# Reviewing a nanobody designed against the toxin RelE from Acetobacter

## The two chains and the site

The target is the mRNA interferase RelE from Acetobacter, a member of a toxin family known for cutting messenger RNA; the chain used here may be only one domain of it. The binder is a nanobody of 125 residues. Both chains are numbered sequentially from their first residue, so the nanobody numbers do not follow an antibody scheme.

Target sequence: MTSKNEYGIEFSVSAKKEWDKLSGDIKKQFKKKLEKLRFDPYAAPRLRGDLHGLFKVKLRSSGFRMIYQVIDDEIVILILGVGKRNNDDIYTSMKTRI

Starting nanobody, the first template: QVQLQESGGGLVQPGGSLRLSCAASGLTVDDYSTGWFRQAPGKEREFVAMISGILGDTDYADSVKGRFTISRDNGKNTVYLQMDSLKPEDTAVYYCAAANSVRHRPRRLSDYDSWGQGTQVTVSS

In silico complex, binder last:
Amino acid sequence: MTSKNEYGIEFSVSAKKEWDKLSGDIKKQFKKKLEKLRFDPYAAPRLRGDLHGLFKVKLRSSGFRMIYQVIDDEIVILILGVGKRNNDDIYTSMKTRI
Amino acid sequence: QVQLQESGGGLVQPGGSLRLSCAASGLTVDDYSTGWFRQAPGKEREFVAMISGILGDTDYADSVKGRFTISRDNGKNTVYLQMDSLKPEDTAVYYCAAANSVRHRPRRLSDYDSWGQGTQVTVSS
């Protein structure tokens, strides 16, 4: 019914390892973001350069961010990375995963 | 170490109900996908139901859709399978399984990393 316009959440293997290291509070904050984004995955800011076409979600108070790809024909948000740091560290790590 | 302990199996008449529980330790049910599989004598283990760890999405085998309901209680770190309108064909050992899976709705045996020991459900008059 409406579930096909409701994107599923998947992780790359490396992103799941990073996710598993997060505190429960940080996971909860990301889950709140994903609850909204699954209905509008293109609403988040896009990345630039070599990672163009990917999206980012920031947790401003903690400095954590998540990077994801939208896979429309599978109706899936694929989480490619999650971590704390400025953009350069997580951005550099992401280039080796795509 | 991940451990999964099923409970709630038993003997029930056709049309009856049972509620299975899967208590987890070493993982959190709001972080891992959890599923129920079953195996009747002489048959292969088959998918019954799953609930996603991230946002709580559910999936069901066609044979149980509308009769079984999977749910979870994050505070008790437990997943439940409510089985209504039970039929003799539902007789099986029911296994709880957990996946640190990257898929949003893992349905295959190979998607699941951890397994419980099983609980017998028998539907007979």

No binding was measured for anything described here: the structures and the effects of the edits are all computed.

The site on RelE combines two helical stretches with a strand. The helices supply Lys16, Trp19, Asp20, Lys27, Lys31, Leu34, Glu35 and Arg38. The strand supplies Gly8, Ile9, Glu10 and Phe11, with Glu6 and Tyr7 in the loop before it. It is therefore a greasy surface edged with charge, much of it positive.

In the starting model, CDR1 placed Asp31 beside Trp19 and Lys27. CDR2 laid Ile54 and Leu55 on the nonpolar surface and set Asp57 against Arg38. CDR3 ran along the strand, where Val102 paired with Phe11 backbone to backbone and His104 met Glu10.

## CDR1 and CDR2 around the lysines and Arg38

The first variant was Y32E/D57G. Tyr32, in CDR1, had no steady contact with the target. Asp57, in CDR2, formed a salt bridge with the target's Arg38, though it also sat near the like-charged Glu6. The pair was expected to reduce affinity strongly, and the template stayed as it was. The model did not settle on a reliable placement, so there were no new contacts to read. Glycine has no side chain with which to answer Arg38, which may have contributed, but the two edits were not separated.

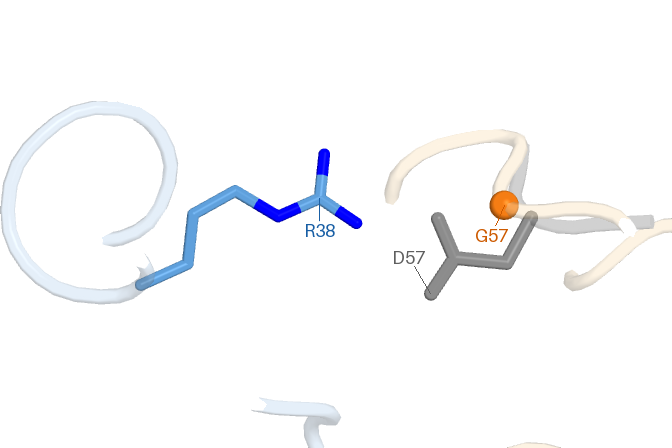
Close-up of D57G, with the old side chain in gray, the new one in orange and the target's Arg38 in blue. Each close-up shows one of several predicted models, with close polar atoms joined by dashes; the text follows the consensus of the predictions, so the two can differ.

Next came D31E/I54P. Asp31 in CDR1 hydrogen-bonded to Trp19 and formed a salt bridge with Lys27, close to the like-charged Asp20. Ile54 in CDR2 packed against Phe11 and Trp19. Together the edits were expected to hurt, and they were not kept. Glu31 held on to Trp19 and Lys27, while Pro54 touched Ile9, Phe11 and Lys31 but no longer Trp19. Binder residues Asp30 and Asn100 also lost hydrogen bonds, to Lys31 and Asp20 respectively. Those losses may explain the result, though not which edit caused it.

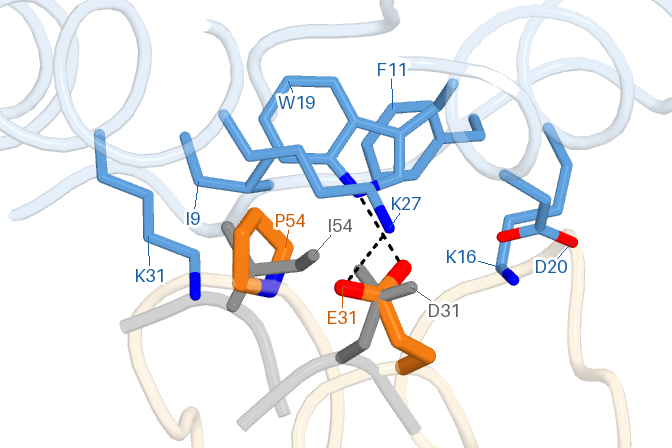
Close-up of D31E and I54P beside target residues Ile9, Phe11, Lys16, Trp19, Asp20, Lys27 and Lys31.

G53D was tried alone. Gly53, in CDR2, made only slight contact with the target's Lys31. An acid facing a lysine-rich surface sounds attractive, and Asp53 did form a salt bridge with Lys16. Even so, the edit was expected to reduce affinity, and the template was retained. Asp31 lost its hydrogen bond to Trp19 and its packing on Lys27, and the binder's Arg105 came near the like-charged Arg38. The new salt bridge probably did not repay those costs.

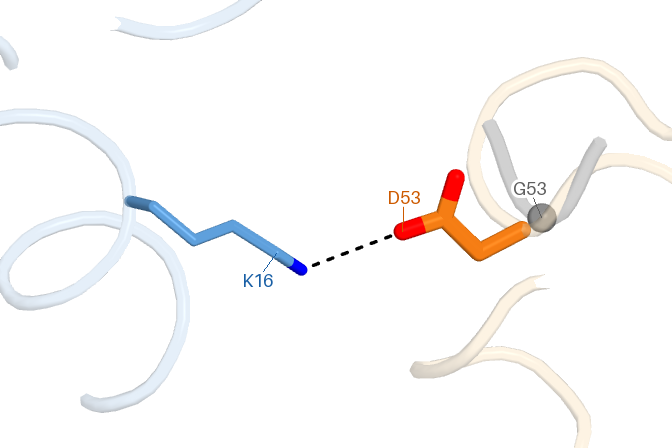
Close-up of G53D and the target's Lys16.

G53R/D57E returned to two of these positions. It put a large, positive side chain where Gly53 had been and lengthened the acid that paired with Arg38. This variant was expected to hurt badly and was set aside, with no dependable pose. Arginine adds positive charge near target lysines, a plausible problem. Glu57 kept the negative charge, so charge alone does not account for the result, and the share of each edit is unknown.

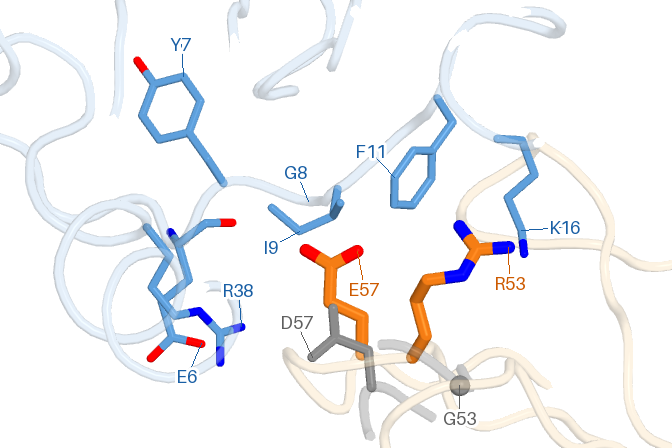
Close-up of G53R and D57E with target residues Glu6, Tyr7, Gly8, Ile9, Phe11, Lys16 and Arg38.

## Ile54 and the CDR3 strand

I54D/S101D introduced two acids. Ile54 packed on Phe11 and Trp19, while Ser101 in CDR3 only brushed Lys16. A large loss of affinity was expected, and the template did not change. The binding pose was no longer well defined. A likely reason is that Asp54 put a charge where a nonpolar side chain had covered aromatic residues, but the contribution of Asp101 cannot be excluded.

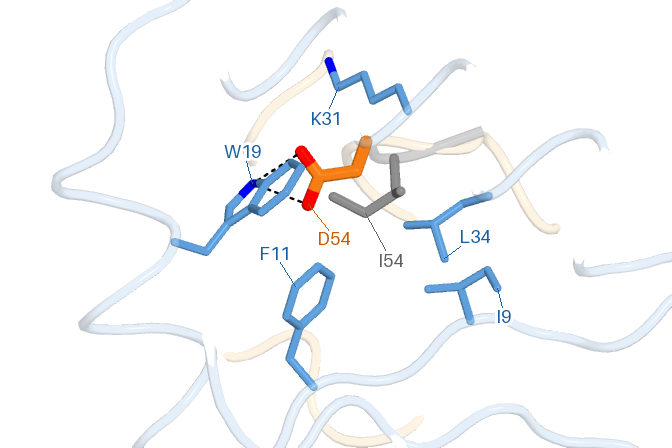
Close-up of I54D against target residues Ile9, Phe11, Trp19, Lys31 and Leu34.

In S52N/V102T, Ser52 of CDR2 had no steady target contact. Val102 of CDR3 paired with Phe11 through the backbones of both residues and packed on Phe11 and Lys16. The pair was expected to help, and both edits were carried into the template. Thr102 reproduced the contacts of Val102, and Asn52 still touched nothing steadily. Elsewhere, Gly53 gained a backbone hydrogen bond to Lys31, and Ile54 now packed on Lys31 as well. These small gains may be the reason, but neither edit can claim them.

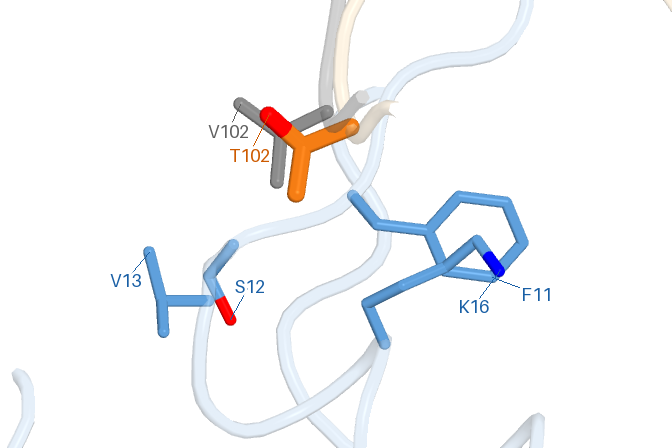
Close-up of V102T with target residues Phe11, Ser12, Val13 and Lys16.

## Leu55, Asp57 and His104

L55A/D57Y changed neighboring parts of CDR2. Leu55 packed on Ile9, Lys31, Leu34 and Arg38, and Asp57 still held Arg38 by a salt bridge. The variant was expected to reduce affinity sharply, so neither edit was kept. Ala55 made only light contact. Tyr57 packed on Gly8 and Arg38 and its side chain hydrogen-bonded to the backbone of Ile9, but the salt bridge was gone, as were hydrogen bonds from Gly53, Asn100 and His104. Lost nonpolar contact and lost charge pairing are both reasonable suspects.

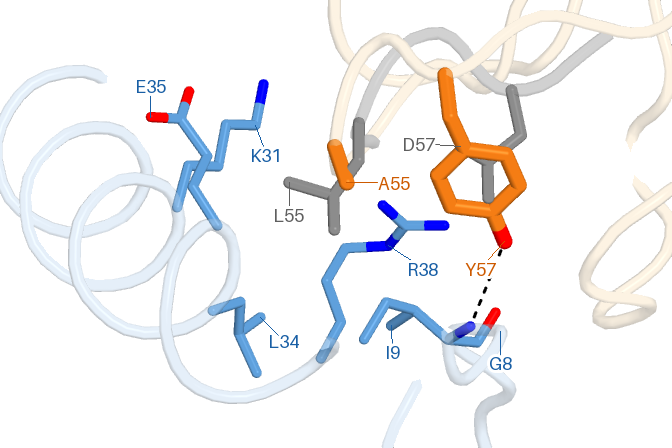
Close-up of L55A and D57Y with target residues Gly8, Ile9, Lys31, Leu34, Glu35 and Arg38.

D30Q/L55R followed. Asp30 in CDR1 hydrogen-bonded to Lys31 through its backbone, and Leu55 made the nonpolar contacts just described. The forecast was a severe loss, and the template stood. No trustworthy placement emerged. Arg55 would bring positive charge toward Lys31 and Arg38, which likely hurt, although D30Q was changed at the same time.

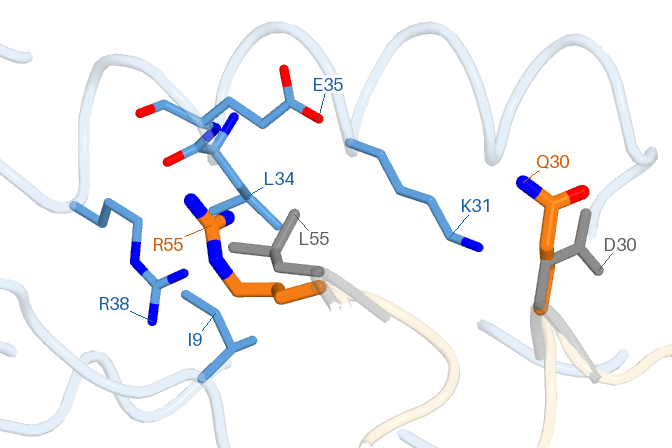
D30Q and L55R laid onto the earlier design's pose, with target residues Ile9, Lys31, Leu34, Glu35 and Arg38.

H104L isolated a CDR3 position. His104 packed on Gly8 and Glu10 and hydrogen-bonded to Glu10 through its backbone. The single edit was expected to hurt affinity greatly and was dropped. Leu104 packed on Ile9 instead, without the link to Glu10; Thr102 stopped packing on Lys16, and the binder's Arg105 approached Arg38. A nonpolar side chain probably suits the polar surroundings of Glu10 poorly.

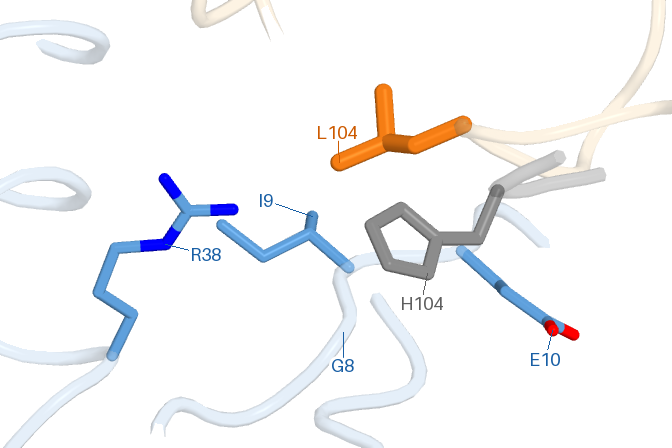
Close-up of H104L near target residues Gly8, Ile9, Glu10 and Arg38.

L55R/T102V again placed arginine at 55, this time while returning position 102 to its original valine. Leu55 had its usual nonpolar contacts, and Thr102 paired with Phe11 along the backbone. Affinity was expected to fall steeply, leaving the template untouched. The pose was again unreliable. Repulsion between Arg55 and the target's basic residues is the simpler suspicion, since valine had held the same contacts as threonine at 102.

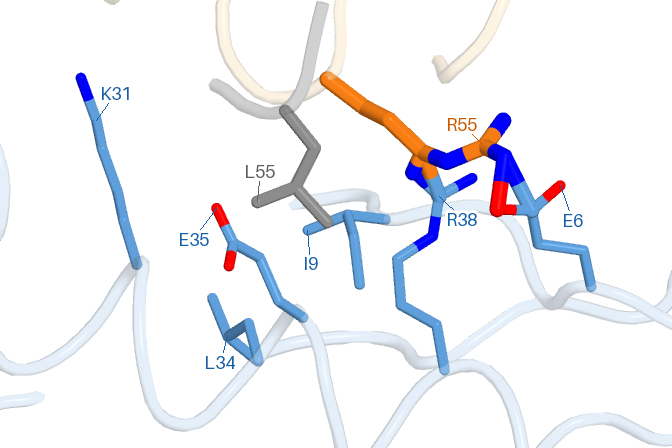
Close-up of L55R with target residues Glu6, Ile9, Lys31, Leu34, Glu35 and Arg38.

## Lys31, Trp19 and the loops facing them

I54D/R103K revisited Asp54 with a different partner. Ile54 now packed on Phe11, Trp19 and Lys31, while Arg103 in CDR3 made only marginal contact with Glu10. The variant was expected to be much weaker, and the template remained. The model again failed to place it with confidence. Loss of nonpolar cover over Phe11 and Trp19 is the likelier cause, because R103K keeps the positive charge.

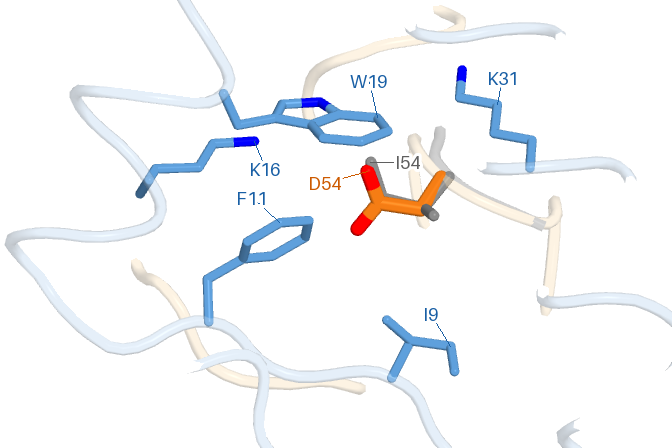
Close-up of I54D with target residues Ile9, Phe11, Lys16, Trp19 and Lys31.

D31Q/G53S removed the acid that met Trp19 and Lys27 and added a small polar side chain at Gly53, whose backbone hydrogen-bonded to Lys31. This was expected to reduce affinity, and neither edit went forward. Gln31 kept only a backbone hydrogen bond to Lys16, and Ser53 barely met Lys31. Hydrogen bonds from Asp30 and Asn100 disappeared too, and the binder's Arg72 came close to Lys31. Losing the negative charge opposite Lys27 offers one probable reason.

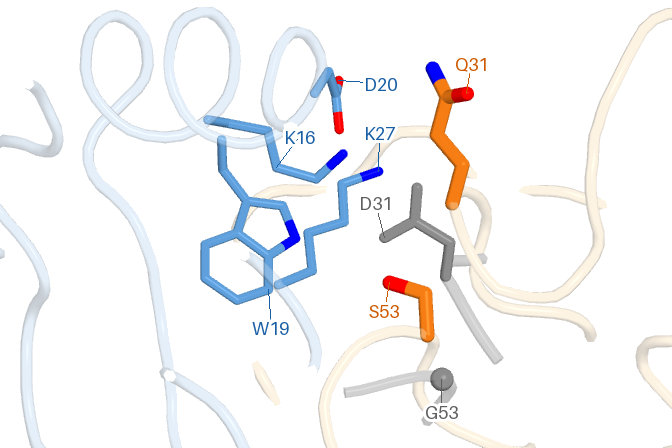
Close-up of D31Q and G53S with target residues Lys16, Trp19, Asp20 and Lys27.

I54Y/T102E paired an aromatic residue in CDR2 with an acid in CDR3. The old Ile54 covered Phe11, Trp19 and Lys31; the old Thr102 packed on Phe11 and Lys16 beside its backbone pairing. The two edits were expected to hurt severely and were discarded. Yet Tyr54 packed on Phe11, Trp19 and Lys16 and hydrogen-bonded to Lys16, while Glu102 kept the backbone pairing and also reached Val13. The contacts do not explain so large a predicted loss.

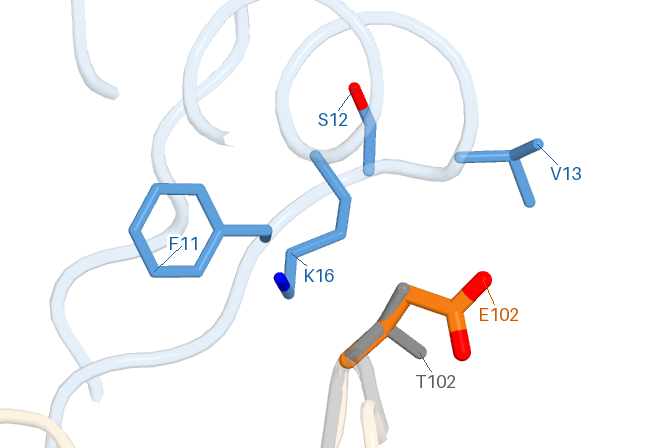
Close-up of T102E with target residues Phe11, Ser12, Val13 and Lys16.

D30S tested a smaller, uncharged residue where Asp30 bonded to Lys31 through its backbone. Little change in affinity was expected, so the template was not replaced. Ser30 kept that bond. Asp31 gained a backbone hydrogen bond to Lys16, while Asn100 lost its bond to Asp20. Because the contact at 30 runs through the backbone, the side chain may matter little there.

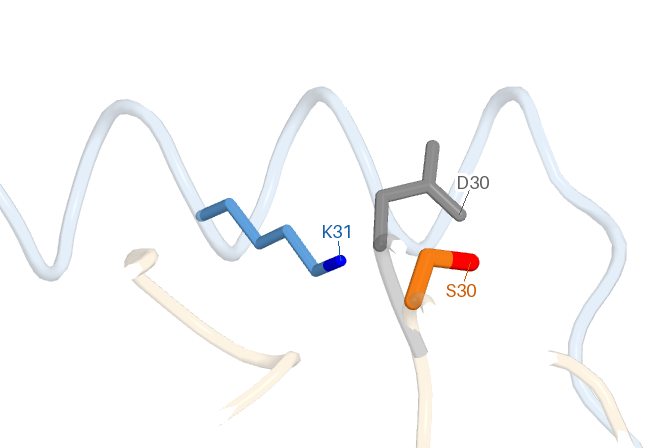
Close-up of D30S and the target's Lys31.

D30E kept the negative charge on a longer side chain. It too was expected to leave affinity about where it was, and Asp30 stayed. Glu30 made the same backbone hydrogen bond to Lys31, and Asp31 again gained one to Lys16. The preserved backbone contact fits the near-neutral forecast.

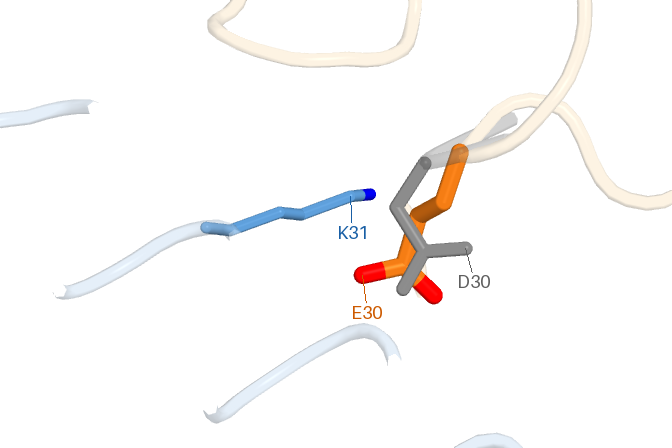
Close-up of D30E and the target's Lys31.

G53P/L55W changed the residue bonded to Lys31 through its backbone and enlarged the nonpolar side chain at Leu55. The combination was expected to diminish affinity drastically, and it was rejected. No stable answer came from the model. Tryptophan is nonpolar but much bulkier than leucine, and may not fit; proline, which cannot donate a backbone hydrogen bond, may equally be at fault.

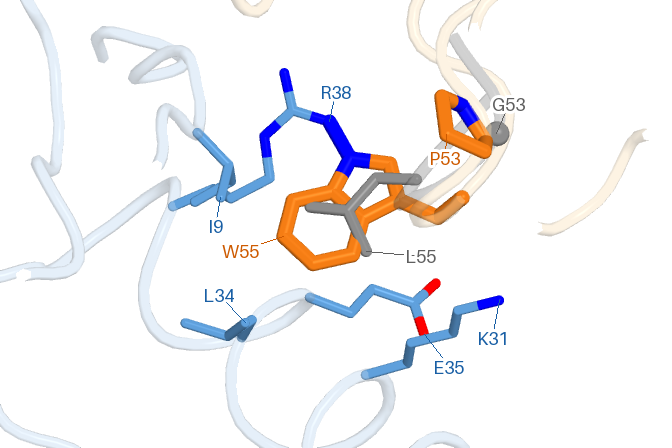
Close-up of G53P and L55W with target residues Ile9, Lys31, Leu34, Glu35 and Arg38.

## Arg38, Glu10 and the return to CDR1

D57T examined the Arg38 contact by itself. Asp57 formed the salt bridge while lying near Glu6, so removing its charge might relieve one contact and weaken another. The edit was expected to hurt, and Asp57 was retained. Thr57 still hydrogen-bonded to Arg38, but Leu55 lost its packing on Lys31 and Leu34, and Gly53 lost its bond to Lys31. A neutral hydrogen bond was probably a poor substitute for the charge pair.

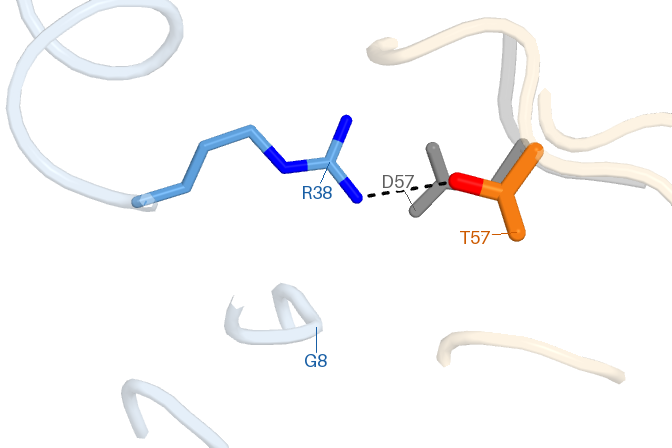
Close-up of D57T with target residues Gly8 and Arg38.

T102V/H104R altered two CDR3 residues along the strand. Thr102 paired with Phe11 and packed on it and Lys16; His104 packed on Gly8 and Glu10, with its backbone bonded to Glu10. The pair was expected to enhance affinity, and both edits entered the template. Val102 kept every contact of Thr102. Arg104 kept those of His104 and added a side-chain hydrogen bond to the backbone of Glu6, despite lying near the like-charged Arg38. Arginine's positive charge probably suits the acidic Glu6 and Glu10, but the edits were not tested apart.

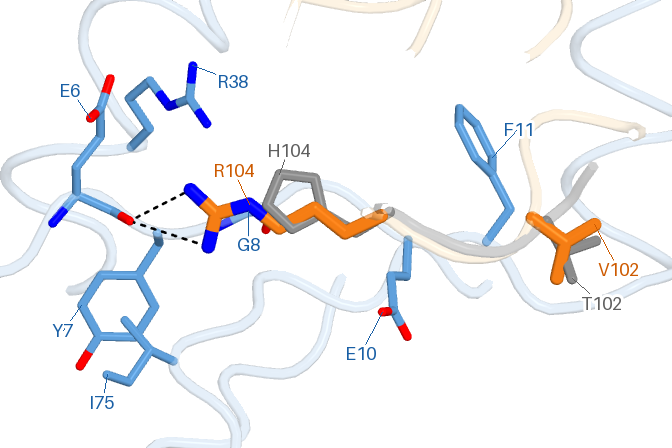
Close-up of T102V and H104R with target residues Glu6, Tyr7, Gly8, Glu10, Phe11, Arg38 and Ile75.

D30E was then repeated on this new template, where Asp30 still hydrogen-bonded to Lys31 through its backbone. This time it was expected to help, and Glu30 was adopted. The backbone bond was unchanged, so the contacts do not show where the gain came from. The same edit had looked neutral before the CDR3 changes, which suggests that its value depends on the surrounding design, or that the effect is small enough to be uncertain.

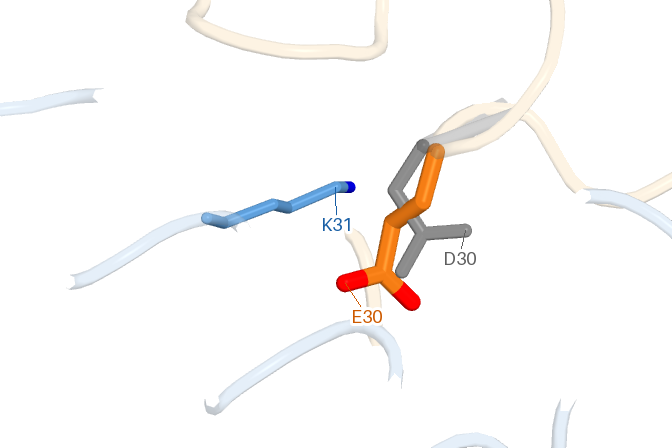
Close-up of D30E in the updated design, with the target's Lys31.

## The finished interface

The overall best design was this last template, predicted to bind far better than the starting nanobody. It differs from the start by D30E/S52N/H104R, since position 102 went to threonine and back to valine.

Final nanobody: QVQLQESGGGLVQPGGSLRLSCAASGLTVEDYSTGWFRQAPGKEREFVAMINGILGDTDYADSVKGRFTISRDNGKNTVYLQMDSLKPEDTAVYYCAAANSVRRRPRRLSDYDSWGQGTQVTVSS

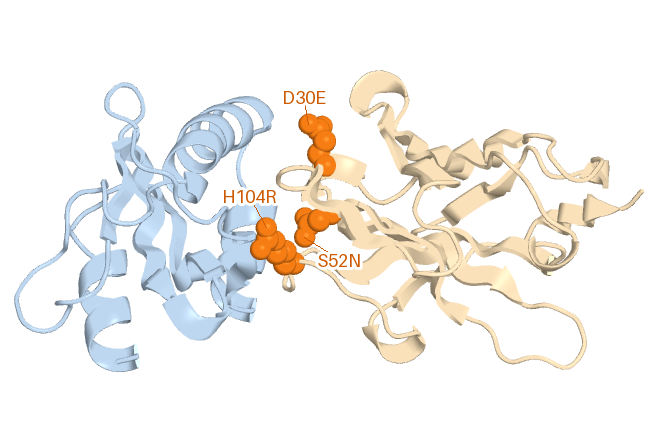
The whole final complex, with the target in pale blue, the binder in pale orange and the side chains that differ from the start as orange spheres.

## What this target wants from a binder

The predictions favor a nonpolar core with charges matched around it. At 55, leucine should stay: alanine, arginine and tryptophan all fared much worse, though always alongside another edit. At 54, isoleucine suits Phe11 and Trp19. Aspartate failed there with two different partners, while the cases against proline and tyrosine are less clear because each was also paired.

Around that core, the predictions favor acids facing the target's basic residues. Asp57 answers Arg38, and even threonine alone was expected to weaken binding. Asp31 serves Trp19 and Lys27, although both of its replacements came with other edits. Gly53 is best left small and uncharged: aspartate alone hurt despite its new salt bridge, and arginine, serine and proline appeared only in losing pairs.

Along the strand, position 102 mainly needs its backbone pairing with Phe11, and valine and threonine both allowed it. Position 104 favors a polar or positive side chain near Glu6 and Glu10; leucine was clearly disfavored, while the support for arginine came jointly with T102V. Position 30 is tolerant, with glutamate favored only in the later design. The main things to avoid are charge over Phe11 and Trp19, positive charge at 55, and trading several settled contacts for one new one.